Biochemist: The target is the Activator of Hsp90 ATPase homolog 1-like protein from the Chryseobacterium group.

Target sequence: METIKIDITILAPASKVWELYTQSAHIAKWNVVDNRWKCGASNVDFREGGEFKNTMSLKDGSYSFDYAGTFESIVPGQKIIYRTKDGRTVVVDFETIDPTTTRISQDIEPDKLNSFESQRQEYYNILNNFHKYVENH

Starting minibinder: GQSTKQLMKIVNLMKAAENPKVKDFLRSVKDRVVNAPNDSAILEKLFEDLKREAREAMASLGPGMFDKEILRQVVEVAEEMQKINAQ

In silico complex, binder last:
């Protein structure tokens, strides 16, 4: 199956990018689909075998859902592999370009409910929200 | 994040529906789609079931009911998801 491959280069040290990506207090602030959604609760047991649950809520209060899964592999500062509750694998890589610049890359198994391009755009929008969050922190 | 396009179509239909039983059906549709494994055979059966159930609900409503159009659109959403699942 073809996977969604996205990346973004962030003007921040890898340690900062890792911290802001992996801590639930930060995740709850940047992990939004678009401006119709607000950041819900983030519950993260950040260890191999640990579970995560990020609650996504529409601003008008009409709907929420949980994006949940399990961490399968964690290479500190470099790589995270997790599996979503519906059984899709996501690989996240953190590459130090130089001491002040980090590339974060994602390789995402697409769901079978939505077009590949629609999913790629949504995942990229979330990654770009993270990019903006890091620049402001 | 998880792709939400098809779920948003279902949520919008649920908000537009007027009949409480149709709203309950749409909530069930949303929950079943959200919780379904990412498995082509399981999803194909789900989408066939959703189409059949929506058509049965349409048949149970009186002539001219607004919610018949809502249910027809559920069939269309299920058909679209079937197309994506087949790719």
């Amino acid at each position: 199956m073809e996977t969604i491959k996205i990346d973004i280069t962030i003007l921040a040290p890898a340690s900062k990018v890792w911290e802001l990506y992996t801590q639930s207090a930060h995740i709850a602030k940047w992990n939004v689909v678009d401006n119709r959604w607000k950041c819900g609760a983030s519950n993260v047991d950040f260890r191999e075998g640990g579970e995560f649950k990020n609650t996504m809520s529409l601003k008008d209060g009409s709907y929420s859902f949980d994006y949940a899964g399990t961490f399968e592999s964690i290479v500190p500062g470099q790589k995270i592999i997790y599996r979503t509750k519906d059984g899709r694998t996501v690989v996240v890589d953190f590459e130090t370009i130089d001491p002040t610049t980090t590339r974060i890359s994602q390789d995402i198994e697409p769901d079978k409910l939505n077009s590949f391009e629609s999913q790629r755009q949504e995942y990229y929008n979330i990654l770009n929200n993270f990019h903006k969050y890091v620049e402001n922190h | 994040g998880q792709s939400t396009k098809q779920l948003m179509k279902i949520v919008n239909l649920m908000k537009a529906a007027e009949n409480p039983k149709v709203k309950d059906f749409l909530r069930s549709v949303k929950d079943r789609v959200v919780n379904a494994p990412n498995d082509s055979a399981i999803l194909e059966k789900l989408f066939e079931d959703l189409k059949r159930e929506a058509r049965e609900a349409m048949a149970s409503l009186g002539p001219g009911m607004f919610d018949k159009e809502i249910l027809r659109q559920v069939v269309e959403v299920a058909e679209e998801m079937q197309k994506i699942n087949a790719q």

Structural biologist: All structures and binding effects here are computed predictions, not laboratory measurements.

Biochemist: In the starting binder, Q2 touches target Y67, S3 hydrogen-bonds to N114 and E122, M8 rests on W37 and L58, and L43 on K112 and L113. Is Q2G+S3Y+M8S+L43K favourable or unfavourable?

Structural biologist: Unfavourable in the prediction, so the starting design remains the parent. No reliable pose emerges. Losing two hydrophobic contacts and serine's hydrogen bonds could each contribute.

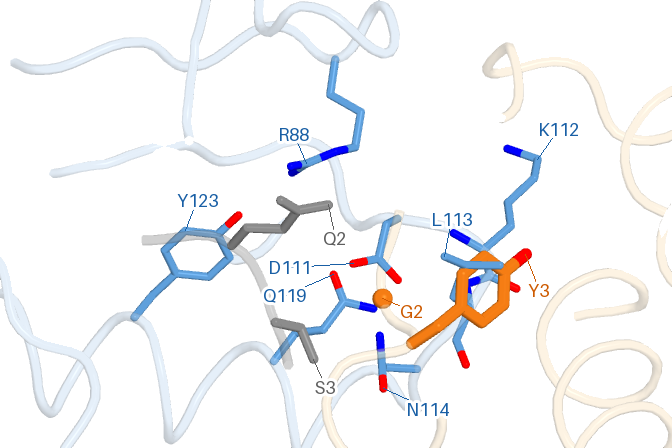
Q2G+S3Y on the parent's pose, with old side chains gray, new ones orange, and target residues, including N114, Q119 and Y123, blue. These views use one predicted model apiece and draw its polar contacts as dashes; the text counts only contacts that most of the models share.

Biochemist: Binder T4 touches target W37 and F65 and hydrogen-bonds to E122, K5 grazes the target, and D31 has no steady contact. Does T4V+K5S+D31T outperform the parent?

Structural biologist: Yes, it is predicted to, and becomes the parent. V4 adds target V33, and the backbones of V4 and S5 bond to target E122. Valine probably suits this hydrophobic patch better than threonine, though its effect isn't isolated.

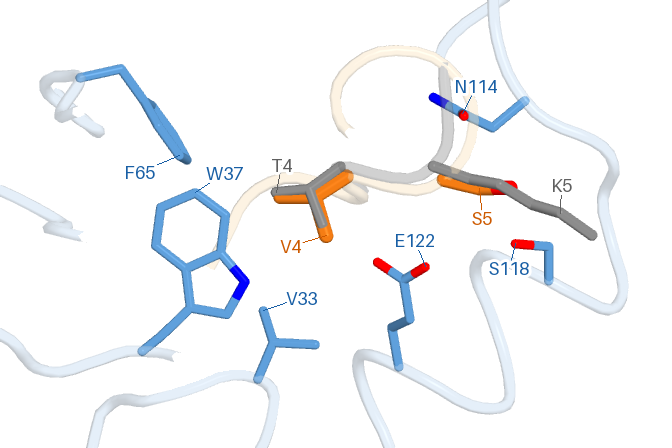
T4V+K5S beside target V33, W37, F65 and E122.

Biochemist: Binder Q6 bonds through its backbone to target N114, F47 touches L113, N85 brushes K112, and M65 has no steady partner. Good or bad for binding: Q6N+F47L+M65E+N85L?

Structural biologist: Good, as modelled, and all four carry forward. N6 adds a hydrogen bond to the target's L113 backbone, L85 settles against K112, and L47 only skims L113. The shorter amide may fit better, but credit can't be assigned.

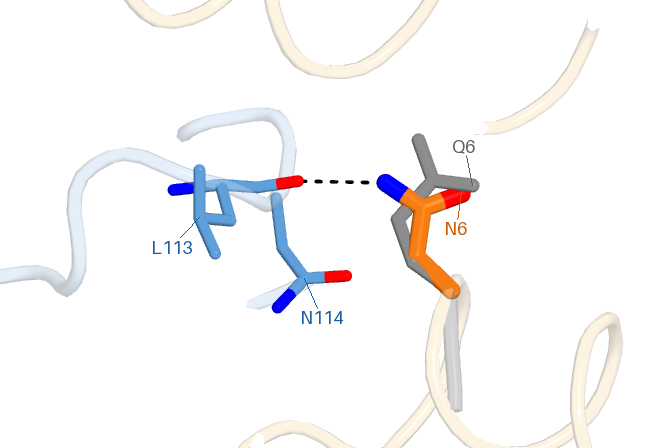
Q6N beside target L113 and N114.

Biochemist: Binder S3 hydrogen-bonds to target E122, A36 grazes D86, and N38 bonds to the backbones of D86, P110 and K112. Tell me plainly whether S3T+A36S+N38Q helps or harms.

Structural biologist: It harms predicted binding greatly, and the parent stays. The mutant can't be placed with confidence. I suspect glutamine is too long to reproduce asparagine's hydrogen bonds.

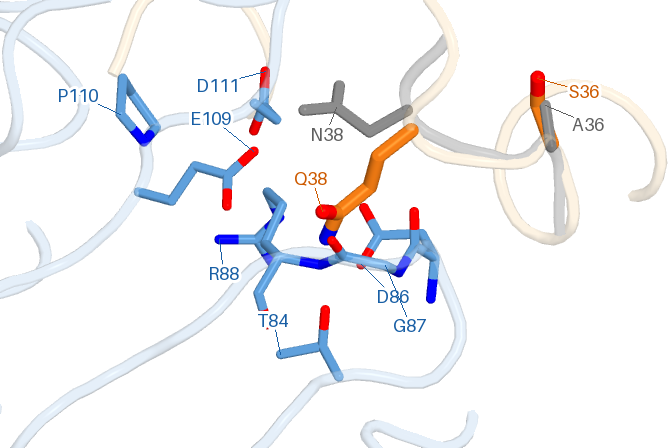
N38Q+A36S on the parent's pose, near target D86, R88 and P110.

Biochemist: Binder Q2 lies against target Y67, while P20 has no lasting contact. Is Q2P+P20E favourable or unfavourable?

Structural biologist: Neither; the prediction looks neutral, so neither is kept. P2 touches both target F65 and Y67, but the added contact brings no evident gain.

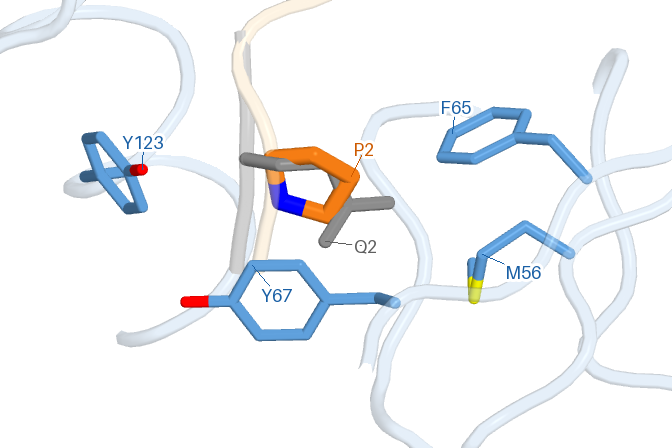
Q2P beside target F65 and Y67.

Biochemist: The binder's G1 backbone bonds to target Y123, and K30 leans on target Y63. Is it correct that G1D+K30N outperforms the parent?

Structural biologist: Correct, by the prediction, and both are kept. D1 has no steady contact, while N30 still touches Y63. Binder L7 gains target W37 and V11 gains L58, but binder V4 loses V33 and W37. These mixed shifts don't clearly explain the improvement.

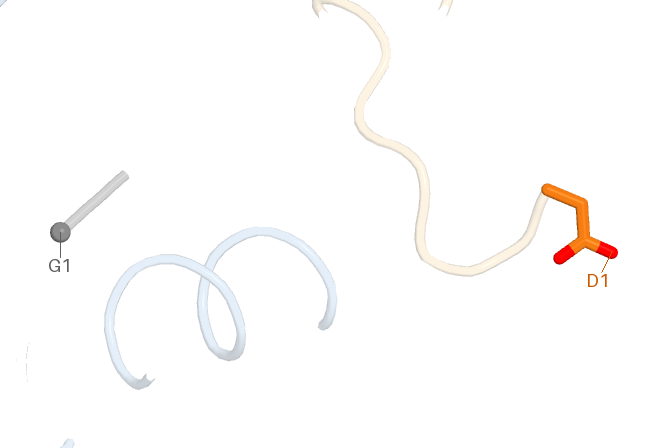
G1D, with the old binder laid onto the new pose and no target residue close enough to draw.

Biochemist: Binder M8 touches target W37 and L58, and L85 touches K112 and L113; A36 and L47 just brush target D86 and L113, respectively. Good or bad: M8L+A36S+L47E+L85D?

Structural biologist: Bad, by a large computed margin, so they are dropped. There is no trustworthy pose. Putting two carboxylates near the hydrophobic target L113 is a plausible cost.

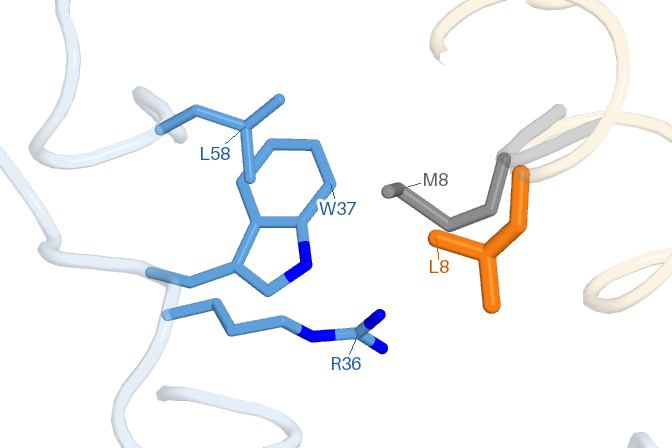
M8L on the parent's pose, near target R36, W37 and L58.

Biochemist: In this parent, D1, Q2 and K83 all lack steady target contacts. Does D1G+Q2P+K83E help or harm?

Structural biologist: It helps predicted binding and becomes the parent. G1 regains its bond to target Y123, P2 lies against F65 and Y67, and binder S3 recovers its bond to E122. The N-terminus seems better seated, but the earlier mutant containing Q2P is neutral, so proline alone may not account for it.

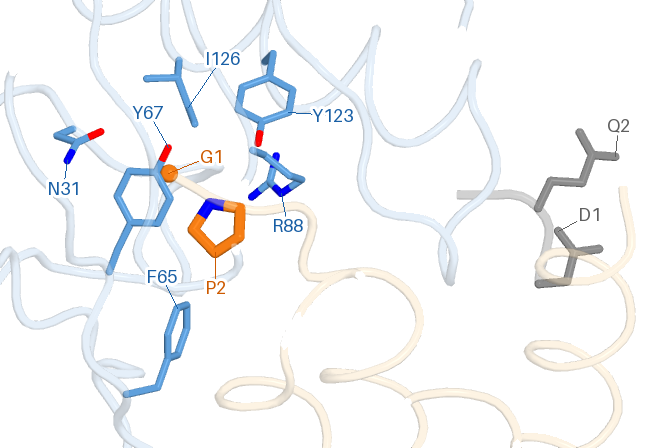
Q2P+D1G near target F65, Y67 and Y123, with the old binder laid onto the new pose.

Biochemist: Binder N6 hydrogen-bonds to target L113 and N114, and L85 touches K112 and L113. Is N6Q+L85N favourable or unfavourable?

Structural biologist: Neither; it is modelled as neutral, and the parent stands. Q6 keeps the backbone bond to target N114, and N85 forms one with K112. Gains may offset losses, suggesting some tolerance at these positions.

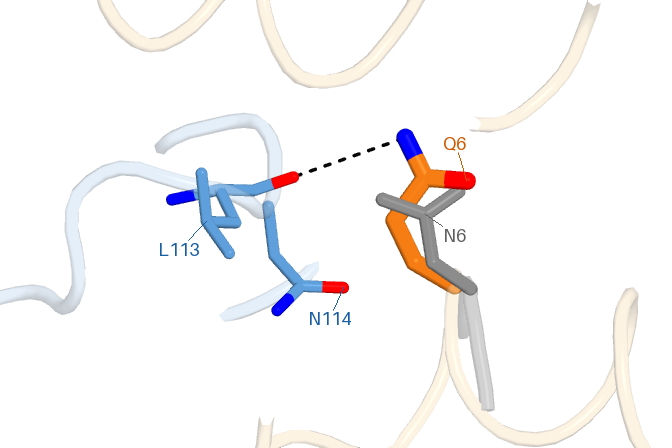
N6Q beside target L113 and N114.

Biochemist: Binder V4 nestles against target V33, W37 and F65, N6 bonds to L113 and N114, and P37 grazes D86. Does V4I+N6E+P37F outperform the parent?

Structural biologist: No, it is predicted to underperform badly and is discarded. With no dependable pose, I can only suggest that isoleucine crowds the patch, or that glutamate fails to replace asparagine as a hydrogen-bond donor.

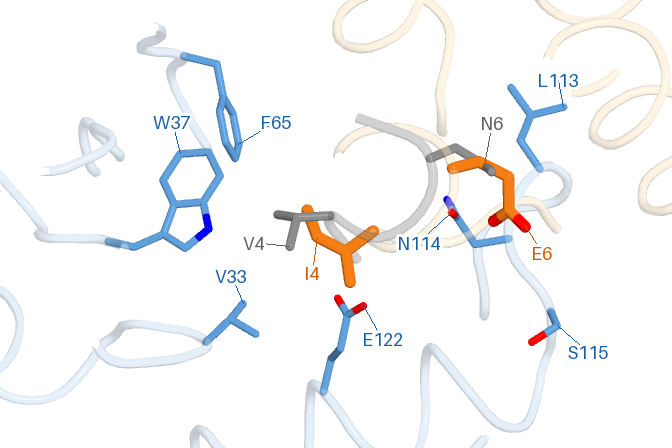
V4I+N6E on the parent's pose, near target V33, W37, F65 and N114.

Biochemist: Binder P2 touches target F65 and Y67, S3 bonds to E122, V11 meets L58 and Y63, and I84 meets L113 and N114. Good or bad: P2L+S3E+V11I+I84V?

Structural biologist: Bad for predicted binding, so none is kept. I11 adds target W37 and V84 holds its contacts, but L2 makes only glancing ones, and E3 sits near the like-charged target E122. Repulsion may explain why binder S5 and N6 lose backbone hydrogen bonds.

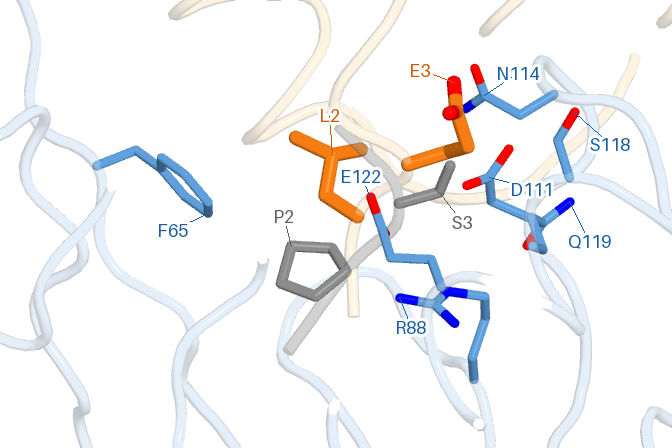
S3E+P2L near target F65, N114, Q119 and E122.

Biochemist: Binder P2 rests on target F65 and Y67, S5 bonds through its backbone to E122, and R27 touches Y63. Tell me whether P2V+S5T+R27L helps or harms.

Structural biologist: Neither, really, in the prediction; the parent stays. T5 adds hydrogen bonds to target S118 and E122, and L27 retains Y63, but V2 loses Y67 and some backbone bonds elsewhere disappear. The effects may cancel.

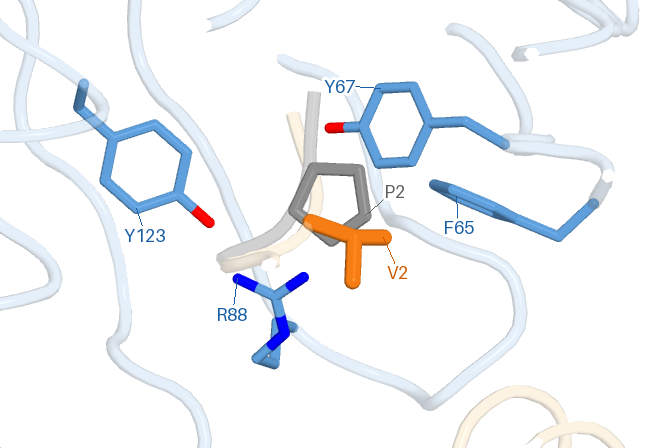
P2V near target F65 and Y67.

Biochemist: Binder P2 has those same aromatic partners, and N38 bonds to the target backbone at D86, P110 and K112. Is P2I+N38W favourable or unfavourable?

Structural biologist: Strongly unfavourable, as computed, and not carried forward. No convincing complex appears. Tryptophan is probably too bulky for asparagine's site and cannot duplicate its amide's bonds.

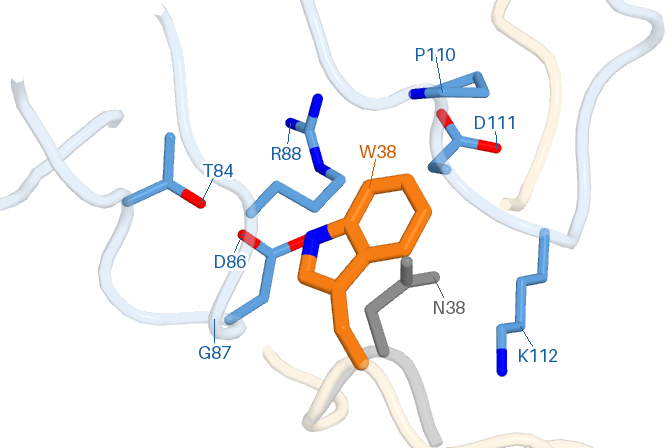
N38W on the parent's pose, near target D86, R88, P110 and K112.

Biochemist: Binder S5 bonds to target E122, K15 forms a salt bridge with D60, L47 skims L113, and I84 touches L113 and N114. Does S5Y+K15N+L47W+I84D outperform the parent?

Structural biologist: No, its predicted binding is far worse, so the parent remains. Its placement is uncertain. Likely costs include removing the salt bridge and pressing a charge against target L113, though the new aromatics could also interfere.

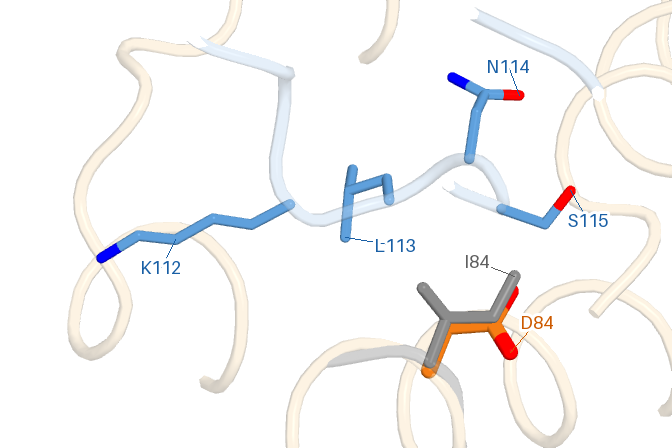
I84D on the parent's pose, near target K112, L113, N114 and S115.

Biochemist: Binder S3 bonds to target E122, M8 lies against R36, W37 and L58, and K15 pairs with D60. Good or bad: S3A+M8K+K15V?

Structural biologist: Bad, according to the prediction, and they are dropped. K8 trades methionine's contacts for a salt bridge with target D34. A3 loses the hydrogen bond, V15 loses the charge pair, and binder V4 leaves its hydrophobic patch. The new bridge apparently can't compensate.

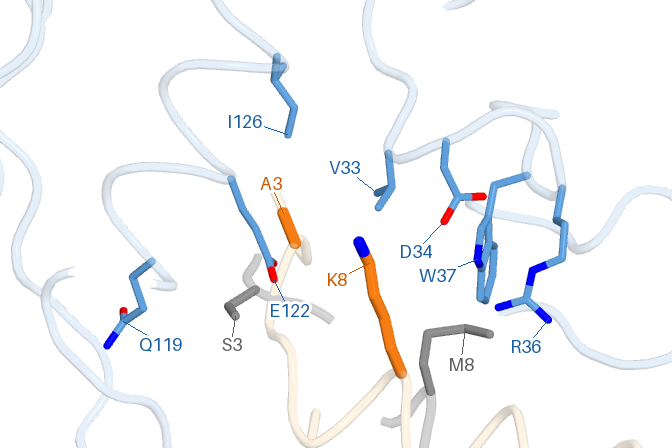
S3A+M8K near target D34, W37 and E122.

Biochemist: Binder V4 contacts target V33, W37 and F65, N38 bonds to D86, P110 and K112, and I84 touches L113 and N114. Plainly, does V4F+N38W+I84Q help or harm?

Structural biologist: It harms modelled binding severely and is set aside. Without a reliable pose the cause is unclear, but this mutant alters three contact sites, and it again removes the binder's N38 amide.

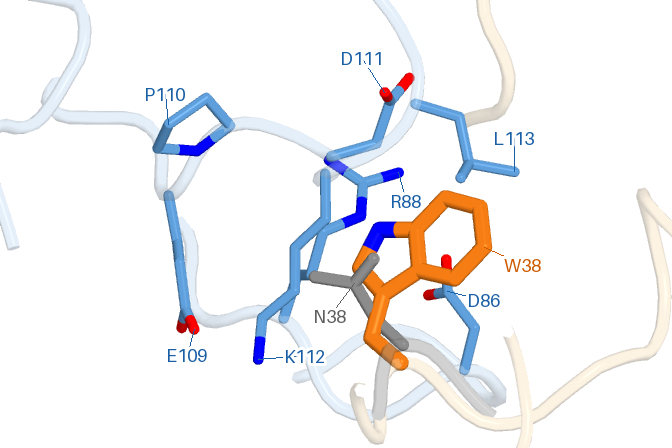
N38W near target D86, R88, P110 and K112.

Biochemist: Binder S3 bonds to target E122, L7 touches W37, Y63 and F65, and M81 touches L113. Is S3M+L7Y+M81V favourable or unfavourable?

Structural biologist: Very unfavourable in the prediction; the parent stays. M3 touches target E122 without hydrogen-bonding, Y7 has no steady contact, and V81 retains L113. Losing serine's hydroxyl and leucine's fit among the aromatics probably matters most.

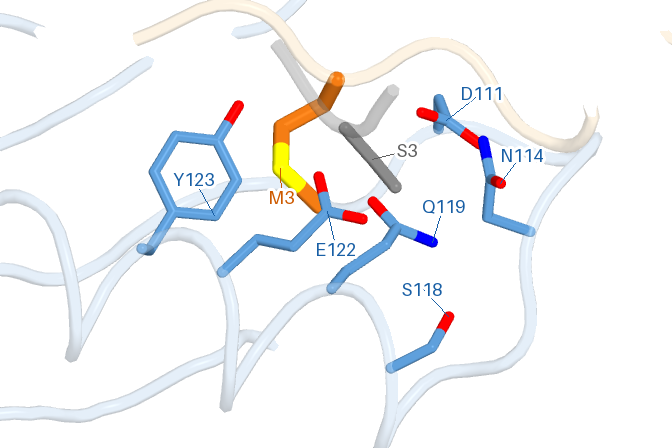
S3M beside target S118, Q119 and E122.

Biochemist: The binder's G1 backbone bonds to target Y123, and N30 touches target Y63. Is it correct that G1M+N30A outperforms the parent?

Structural biologist: Correct; it is predicted to bind better, and both are kept. M1 bonds through its backbone to target N31 and lies against V32, V33, W37, M56 and F65, while A30 retains Y63. Methionine's flexible chain filling that hydrophobic site is the likely reason, though N30A may contribute.

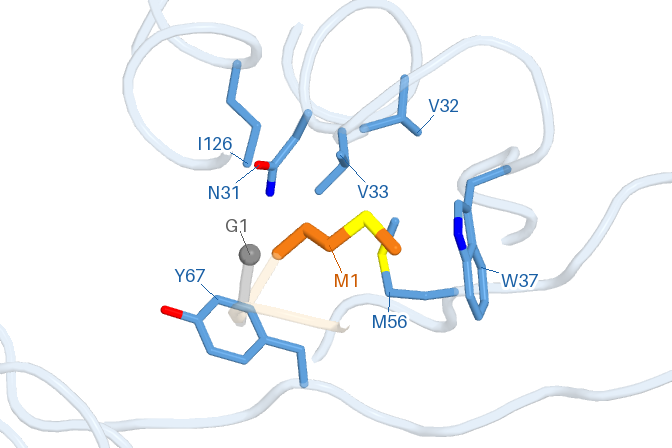
G1M among target N31, V32, V33, W37 and M56.

Biochemist: Which design is best overall?

Structural biologist: That last mutant, which is predicted to bind far better than the start. It carries G1M+Q2P+T4V+K5S+Q6N+K30A+D31T+F47L+M65E+K83E+N85L.

Its sequence is: MPSVSNLMKIVNLMKAAENPKVKDFLRSVATRVVNAPNDSAILEKLLEDLKREAREAMASLGPGEFDKEILRQVVEVAEEMQEILAQ

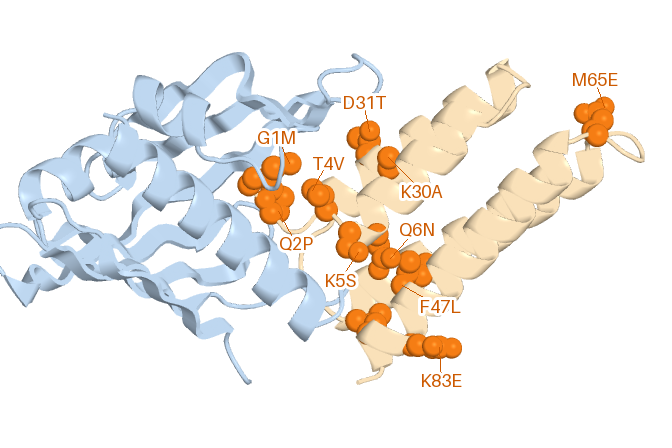
The whole final complex, with the target pale blue, the binder pale orange, and side chains that differ from the start as orange spheres.

Biochemist: What does this target want from a binder?

Structural biologist: The changes come in groups, so individual preferences are inferences. The predictions favour nonpolar side chains over the target surface formed by V33, W37, M56, L58, Y63, F65 and Y67. The binder supplies methionine at 1 and 8, proline at 2, valine at 4 and leucine at 7. A second hydrophobic group, binder L43, M81 and I84, gathers around target L113.

For polar contacts, they favour serine at binder position 3 for target E122, an amide at 6 beside N114, lysine at 15 opposite D60, and asparagine at 38 against the target backbone. Every mutant replacing N38 fares far worse in the predictions.

They argue against acids near target E122 or L113, against polar replacements for binder M8 or I84, and against bulky aromatics at binder positions 3, 4, 7 and 38.